# Refining a minibinder against a Planctomycetota response regulator

The target is a response regulator from Planctomycetota, or possibly one domain of it. The binding site combines a largely hydrophobic patch with a rim of loops and charged side chains. All structures and binding outcomes here are computed predictions; none has been measured in an assay.

Target sequence: MSGELEGRKILLVDDDADILTAMRAALADTGAEVSTAGDGDSAVRKIAAEKPDLVVLDMMLPKRSGFLVIEHLRDQDGQKPHVIMITGNQGTRHRVYAESLGVDLYLNKPFRMERLLDGIRNILGEVAQ

Starting binder, 83 residues: HLTKEEREQAATLAEAQEYMKNIKDADDLEELIFAAWSGYFKFKDPEFKRKLAQQVEKFLKEKGPKMPESFKFMLRELLERLQ

A model of the two together, with the target as the first chain:
């Protein structure tokens, strides 16, 4: 639905510009305020500066991996963004690992943008006013 | 006659042992990395962290020559946190 995420802030973190473009396009009509980061250091800075409601986080990042970004979030006081983790990991234990990492959703590459969008809607859409 | 706390500790120990087994038995490098990092976040026990560090060092030594640099980077990050 158009505008369904109005007022929400989403940070997309991936070092692949084509993936970032595709994710931005998938969110274009949602009304969400979307920003991007190409590495873990930039992601940490933007989380602090922009206080996103949700972070879509690729684990394979330069400078600072997604695991260190998650550690940063876990060390914060106060309200933390929701996290959708994106990974190439095809293992059958992904649910257990996602719980241990404290993320809201775990998506394996390759993933359909519709699945990412549905995940974001499920996580953020409960408080649509 | 175990207390509630002793029962909870035993369950946590059993879970930590299962994690370590999964890390040792991982066939896929990405699975190994996720299991190792997940264990780091889940268990605060110094003995678990020591054993995890030993296992990660073993993997880097044994599999490092054939491992992509990004995977080695993520394992080295973990070792740094375990020190």

The binder's helix 2 lays I33, F34, W37 and F41 across the patch around target F67, while helix 4 meets target M60, S65 and L68. In each round, a script mutates the incumbent, the best design so far.

## Round 1

If N22D, E31Q and F34A are tested together, they should come out behind the incumbent. In helix 2, binder F34 packs against target M59, F67, M85, T87, Y97 and L101, whereas alanine only grazes F67 and Y97. Neutral Q31 gives up a salt bridge to target R93, although D22, in a binder loop, forms a new one. That exchange probably cannot pay for the missing ring.

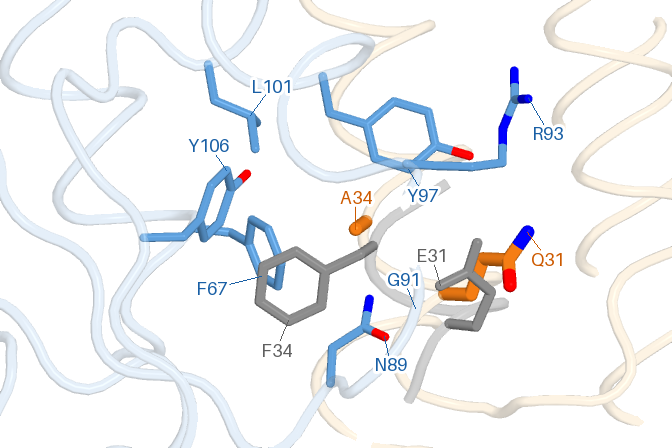
F34A and E31Q near target F67, R93 and Y97, with old side chains gray, new ones orange and target residues blue. Only one of the repeated predictions is pictured each time, with dashes for its possible hydrogen bonds; some don't hold up in repeat predictions, and the text doesn't count them.

## Round 2

Next to the incumbent, the E31D, W37F, K42S variant is predicted to bind far worse. The model cannot place it reliably, so only the old contacts offer clues. In helix 2, the shorter D31 may fall short of target R93, and F37 may cover target F67 and L68 less fully than tryptophan. Binder K42 had only brushed target S100.

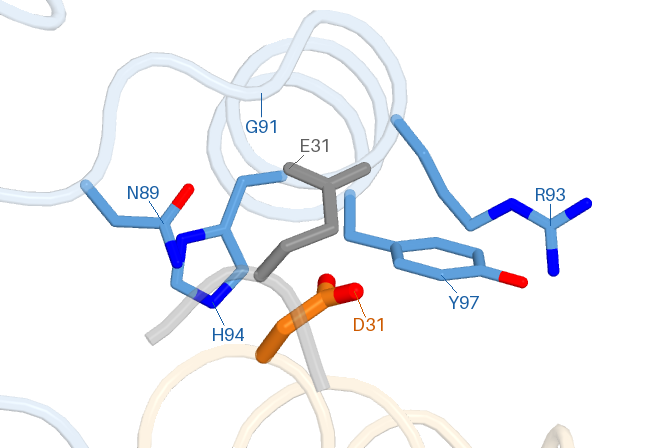
E31D beside target N89, R93 and H94.

## Round 3

The predicted outcome for Y19M, I33A and F34H, compared with the incumbent, is a large loss. No dependable binding mode emerges. Binder I33 and F34 both rest on target F67, so shrinking one and making the other polar plausibly weakens the hydrophobic center. In helix 1, methionine cannot reproduce Y19's hydrogen bond to target S100.

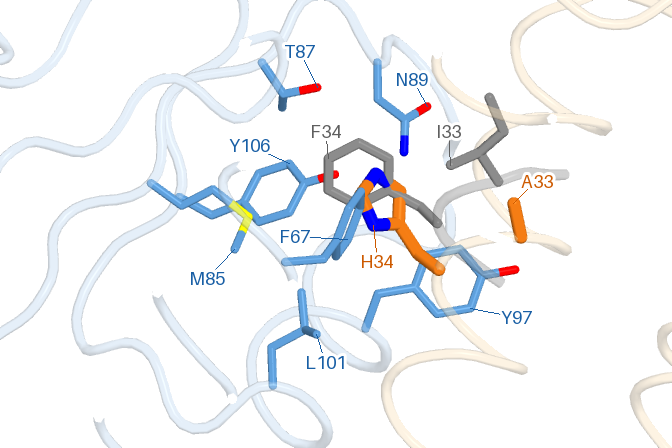
F34H and I33A, laid onto the earlier design's pose, near target F67, M85 and Y97.

## Round 4

With E30K and F73A, the binder should fall far behind the incumbent. Its position on the target becomes uncertain. Binder E30, in helix 2, accepts hydrogen bonds from target T87 and the N89 backbone, a role lysine cannot fill. That seems the likelier cause, since binder F73, in helix 4, only skims the target's L61–S65 loop.

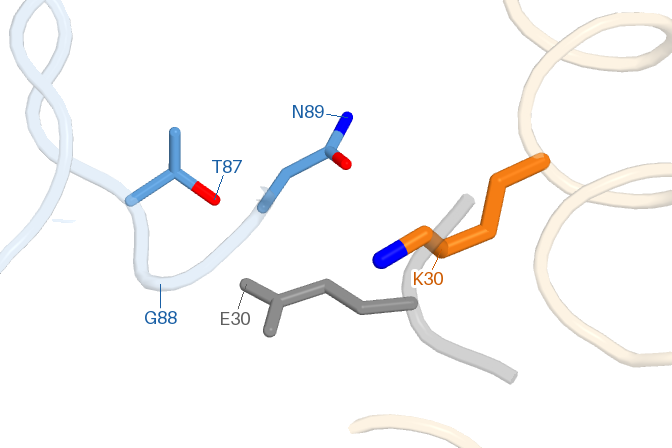
E30K, laid onto the earlier design's pose, beside target T87, G88 and N89.

## Round 5

Against the incumbent, the F34Y, S38A variant is predicted to bind better. Binder Y34 keeps most of the phenylalanine's packing and adds a hydrogen bond to target T87. Tyrosine suits a hydrophobic pocket with a polar edge. Binder A38 sits against target Y97 as serine did, and alanine generally favors helices. Either could contribute, and both are carried forward.

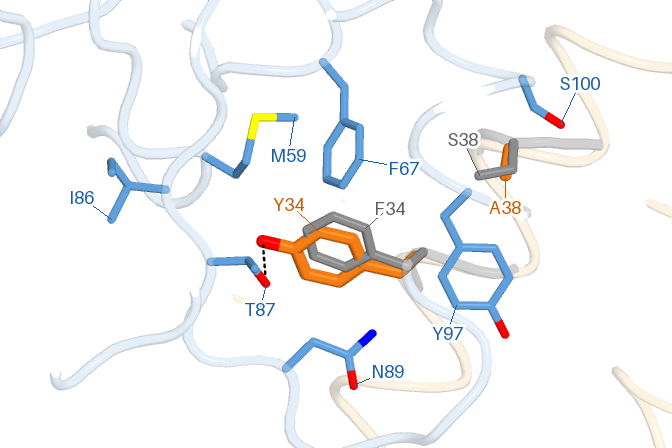
F34Y and S38A among target M59, F67, T87 and Y97.

## Round 6

For Y34F, A38Y and F73H, the computed result is a large loss against the new incumbent. Binder F34 stays in the pocket but loses the bond to target T87. Binder Y38 reaches target S100 as well as Y97, yet its bulk may disturb how helix 2 sits. Binder H73, like the phenylalanine, hardly engages the target.

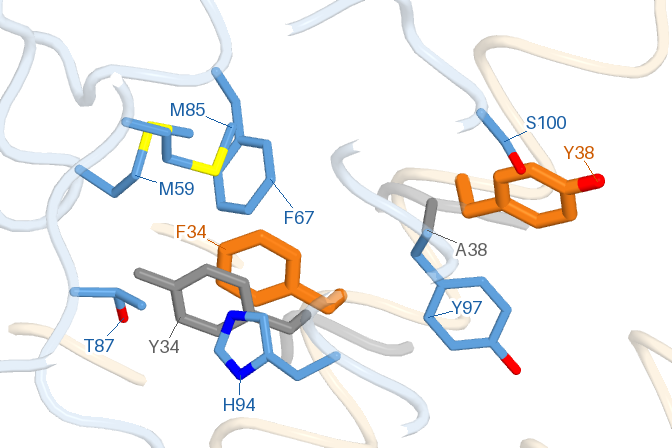
Y34F and A38Y near target F67, T87, Y97 and S100.

## Round 7

A design carrying A38V, F41Y and F73Y should trail the incumbent by a wide margin. The model finds no convincing placement. Branched V38 may fit poorly against target Y97. Binder F41 nestles among target I70, E71, R74 and L101, where an added hydroxyl could be hard to accommodate. Binder position 73 had little contact to lose.

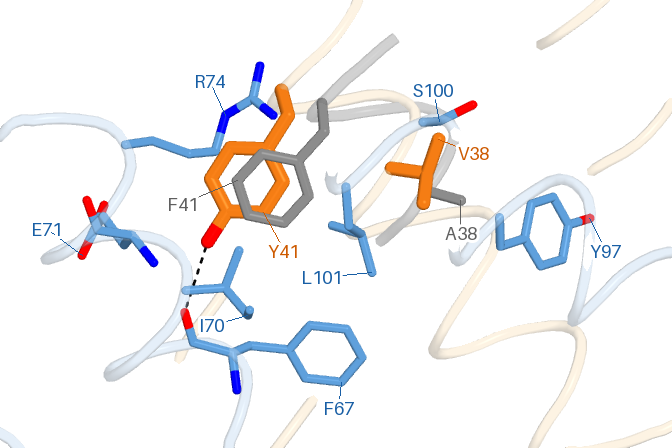
F41Y and A38V near target I70, R74, Y97 and L101.

## Round 8

Relative to the incumbent, the K49R, S70R, M74I variant is predicted to bind better. In helix 4, S70 merely brushed target M60. Arginine reaches much further, forming a salt bridge with target D15, hydrogen bonding to the M60 backbone and packing along M60, L61 and P62.

Binder I74 keeps methionine's contacts with target M60, S65 and F67, and R49, in helix 3, has no lasting target contact. R70 is therefore the likeliest contributor, though it is not tested alone. All three are kept.

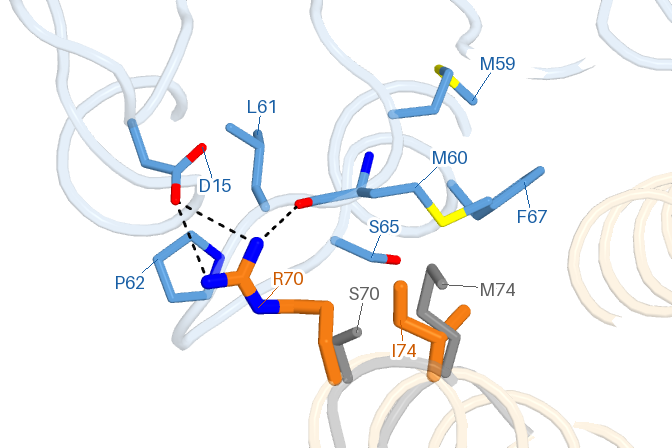
M74I and S70R beside target D15, M60, P62 and F67.

## Round 9

The predicted effect of A35G, W37M and R70T is a large loss from the incumbent. No trustworthy complex forms. Threonine lacks the charge and reach to pair with target D15. In helix 2, glycine removes the methyl group resting on target Y97, and methionine replaces the broad ring over target F67 and L68. Each could be costly.

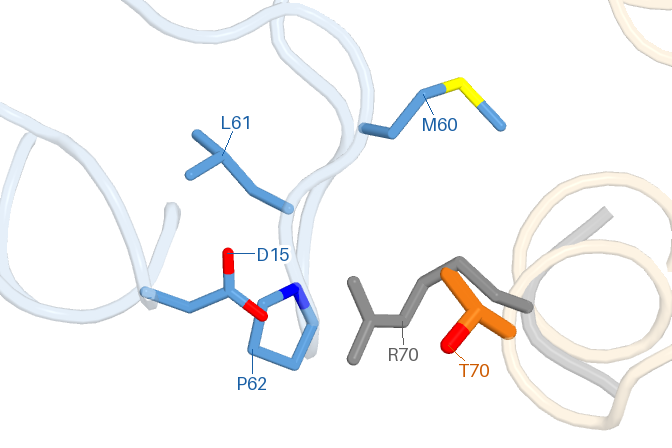
R70T near target D15, M60, L61 and P62.

## Round 10

If A26L and F73R are tested, they should come out about level with the incumbent. Binder F73 now leans on target K63. Arginine keeps that contact, adds P62 and hydrogen bonds to the L61 and K63 backbone. Binder position 26, in helix 2, stays off the target. Lost contacts between binder E30 and target G88 may offset the new bonds. Neither mutation is kept.

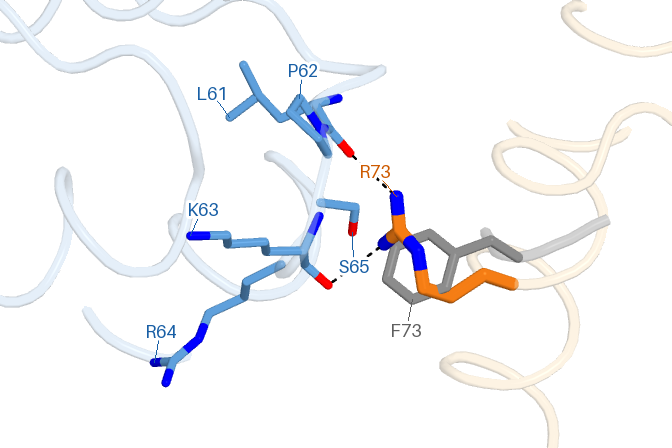
F73R beside target L61, P62 and K63.

## Round 11

Next to the incumbent, the A35L, R70D, F73E variant is expected to bind worse. Binder L35 extends its packing from target Y97 to R93 and V96, but both new acids in helix 4 disengage. They cannot donate hydrogen bonds to backbone carbonyls, and D70 may be repelled by target D15. Losing this loop probably outweighs the added packing.

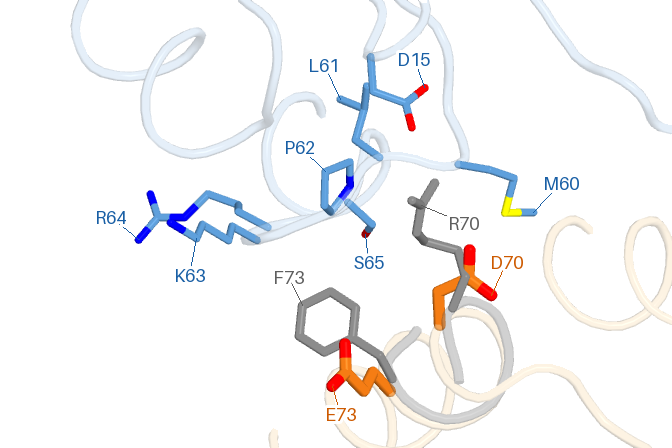
R70D and F73E near target D15, M60 and K63.

## Round 12

For E30Q, Y34W and K42Q, the modelled outcome is a large loss against the incumbent. Binder W34 reaches target A98 and Y106 but loses the hydrogen bond to T87. Binder Q30 drops glutamate's bonds to the target G88 and N89 backbone, and Q42 loses a faint touch on target S100. These polar anchors seem to matter more than a bigger ring.

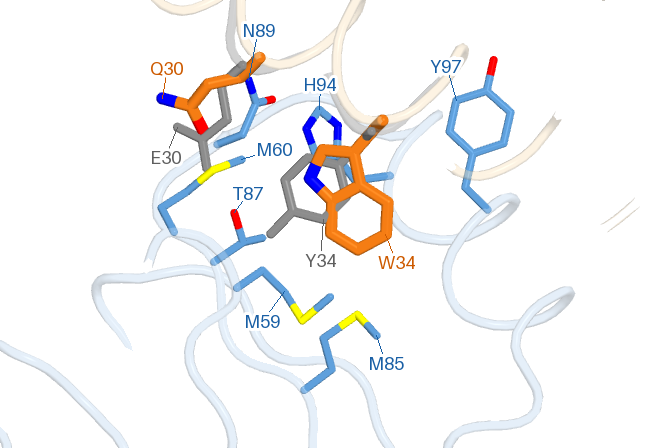
Y34W and E30Q among target M60, T87, N89 and Y97.

## Round 13

Together, I23V, P65G and F73R should finish roughly even with the incumbent. Binder R73 again bonds to the target L61 and K63 backbone, while the salt bridge from binder E15 to target R93 disappears. Binder positions 23, in a loop, and 65, in helix 3, make no sustained target contact. The incumbent stays.

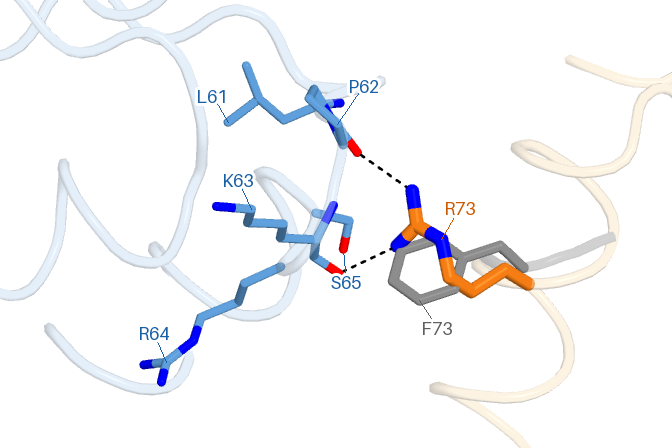
F73R along the target loop from L61 to S65.

## Round 14

Compared with the incumbent, the Y40H, F71L, E77D variant is predicted to bind far worse. Its placement is unreliable, and all three mutations shorten a contacting side chain. Binder Y40 had hydrogen bonded to target E71, binder F71 had rested on target M60, and binder E77 had bonded to the side chain and backbone of target S65. Reach may matter at any of them.

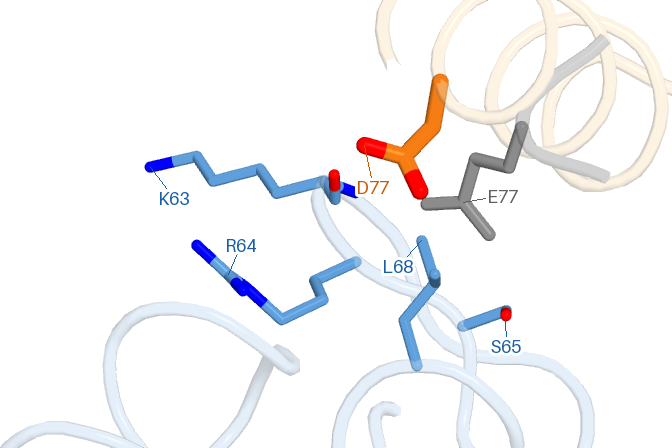
E77D near target S65 and L68.

## Round 15

The predicted outcome for Q54E and F73R, measured against the incumbent, is a wash. Binder position 54, in helix 3, is away from the interface with either side chain. Binder R73 repeats its backbone bonds to target L61 and K63, again without a net benefit, so neither mutation is adopted.

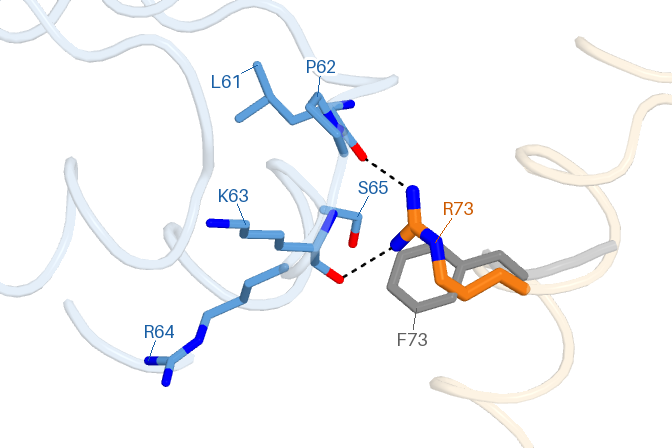
F73R next to target P62, K63 and R64.

## Round 16

If Y19M, A53G and F73R are tested, they should come out ahead of the incumbent. Binder M19 gives up tyrosine's hydrogen bond to target Y97, and G53, in helix 3, stays clear of the target. Binder R73 makes the same bonds as in the level rounds, so it cannot simply take the credit.

Elsewhere, the backbone of binder D27 gains a bond to target N89, but that also happened in round 10. The contacts do not explain this result. All three mutations are carried forward.

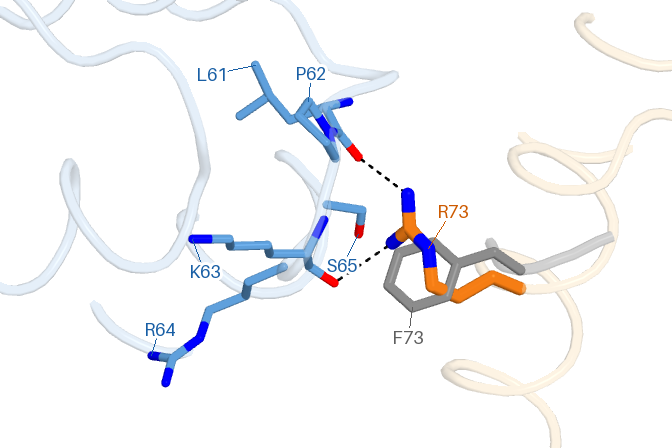
F73R with target L61, P62, K63 and S65.

## Round 17

Next to the new incumbent, the E31T, Y34F, K42E variant is predicted to bind far worse. Binder T31 trades packing on target Y97 for a hydrogen bond to N89, and E42 still only brushes target S100. Binder F34 packs extensively but cannot hydrogen bond to target T87. As in round 6, the hydroxyl is implicated without being isolated.

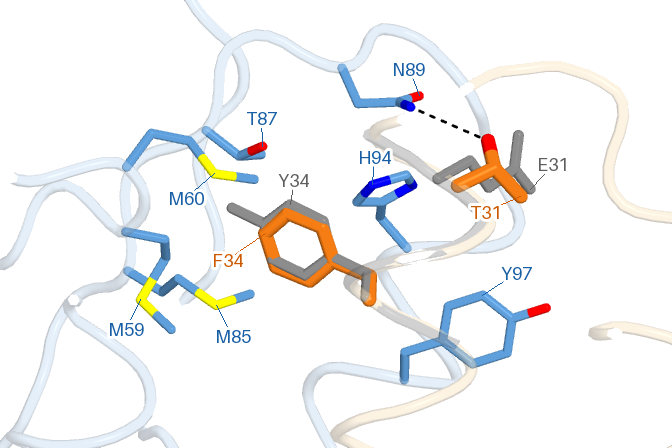
Y34F and E31T near target T87, N89 and Y97.

## Round 18

For A38G, I74A and E77Q, the computed result is a loss relative to the incumbent. Binder G38 leaves target Y97, and A74 keeps target F67 but lets go of M60 and S65. Nearby, binder R70 loses its bonds to target D15 and M60. Since binder Q77 preserves the bonds to target S65, reduced packing is the more plausible cause.

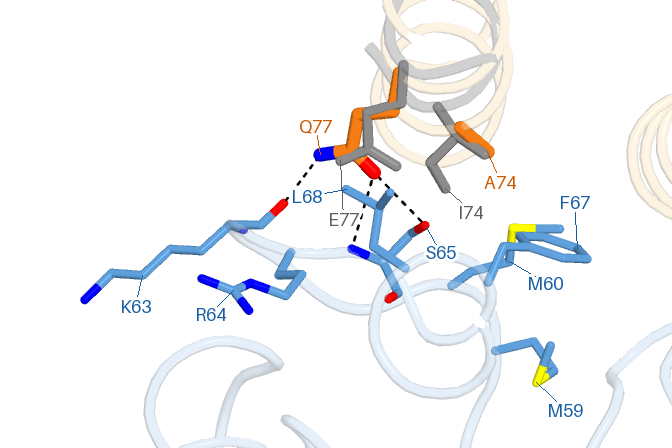
E77Q and I74A near target M60, S65, F67 and L68.

## Round 19

With F41L and E77L, the binder should land far behind the incumbent. Binder L41 touches the same target residues as phenylalanine, I70, E71, R74 and L101, though perhaps less fully. The clearer change is at binder L77, which cannot hydrogen bond to target S65 and scarcely reaches L68.

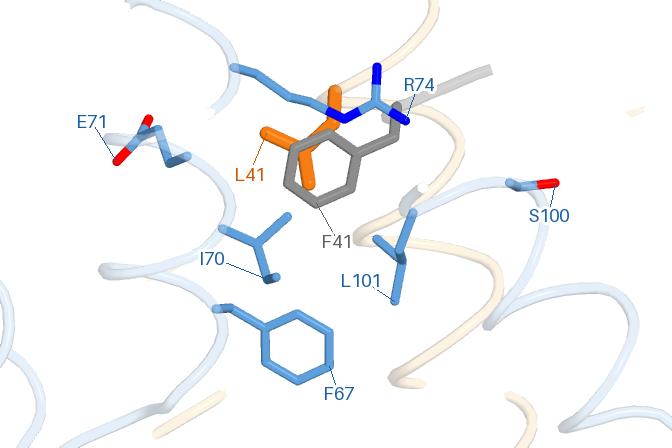
F41L among target I70, E71, R74 and L101.

## The resulting design

The best design comes from round 16 and carries Y19M, F34Y, S38A, K49R, A53G, S70R, F73R and M74I. It is predicted to bind far better than the start, with a confidently modelled interface.

Final sequence: HLTKEEREQAATLAEAQEMMKNIKDADDLEELIYAAWAGYFKFKDPEFRRKLGQQVEKFLKEKGPKMPERFKRILRELLERLQ

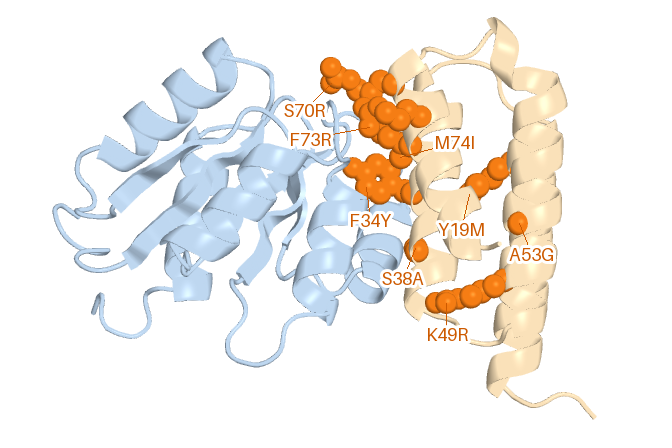
The final complex, with the target pale blue, the binder pale orange and side chains that differ from the start as orange spheres.

## What this target wants

Because mutations came in groups, preferences at single positions are inferences. The predictions favor a hydrophobic center over target M60, F67, Y97 and L101, supplied by binder I33, Y34, W37, F41, F71 and I74. Tyrosine is preferred at binder position 34, where it also bonds to target T87, and alanine suits position 38, against target Y97.

Around the rim, they favor long polar side chains. Binder E30 holds the target's T87–N89 segment, R70 pairs with target D15, E77 bonds to target S65, and Y40 and R81 engage target E71. Binder R73 fits the neighboring target loop, though its own benefit is unproven.

The predictions argue against shrinking the central hydrophobic residues, placing bulk or glycine at binder position 38, removing the acid at 30, putting acids at 70 and 73, or making 77 shorter or nonpolar.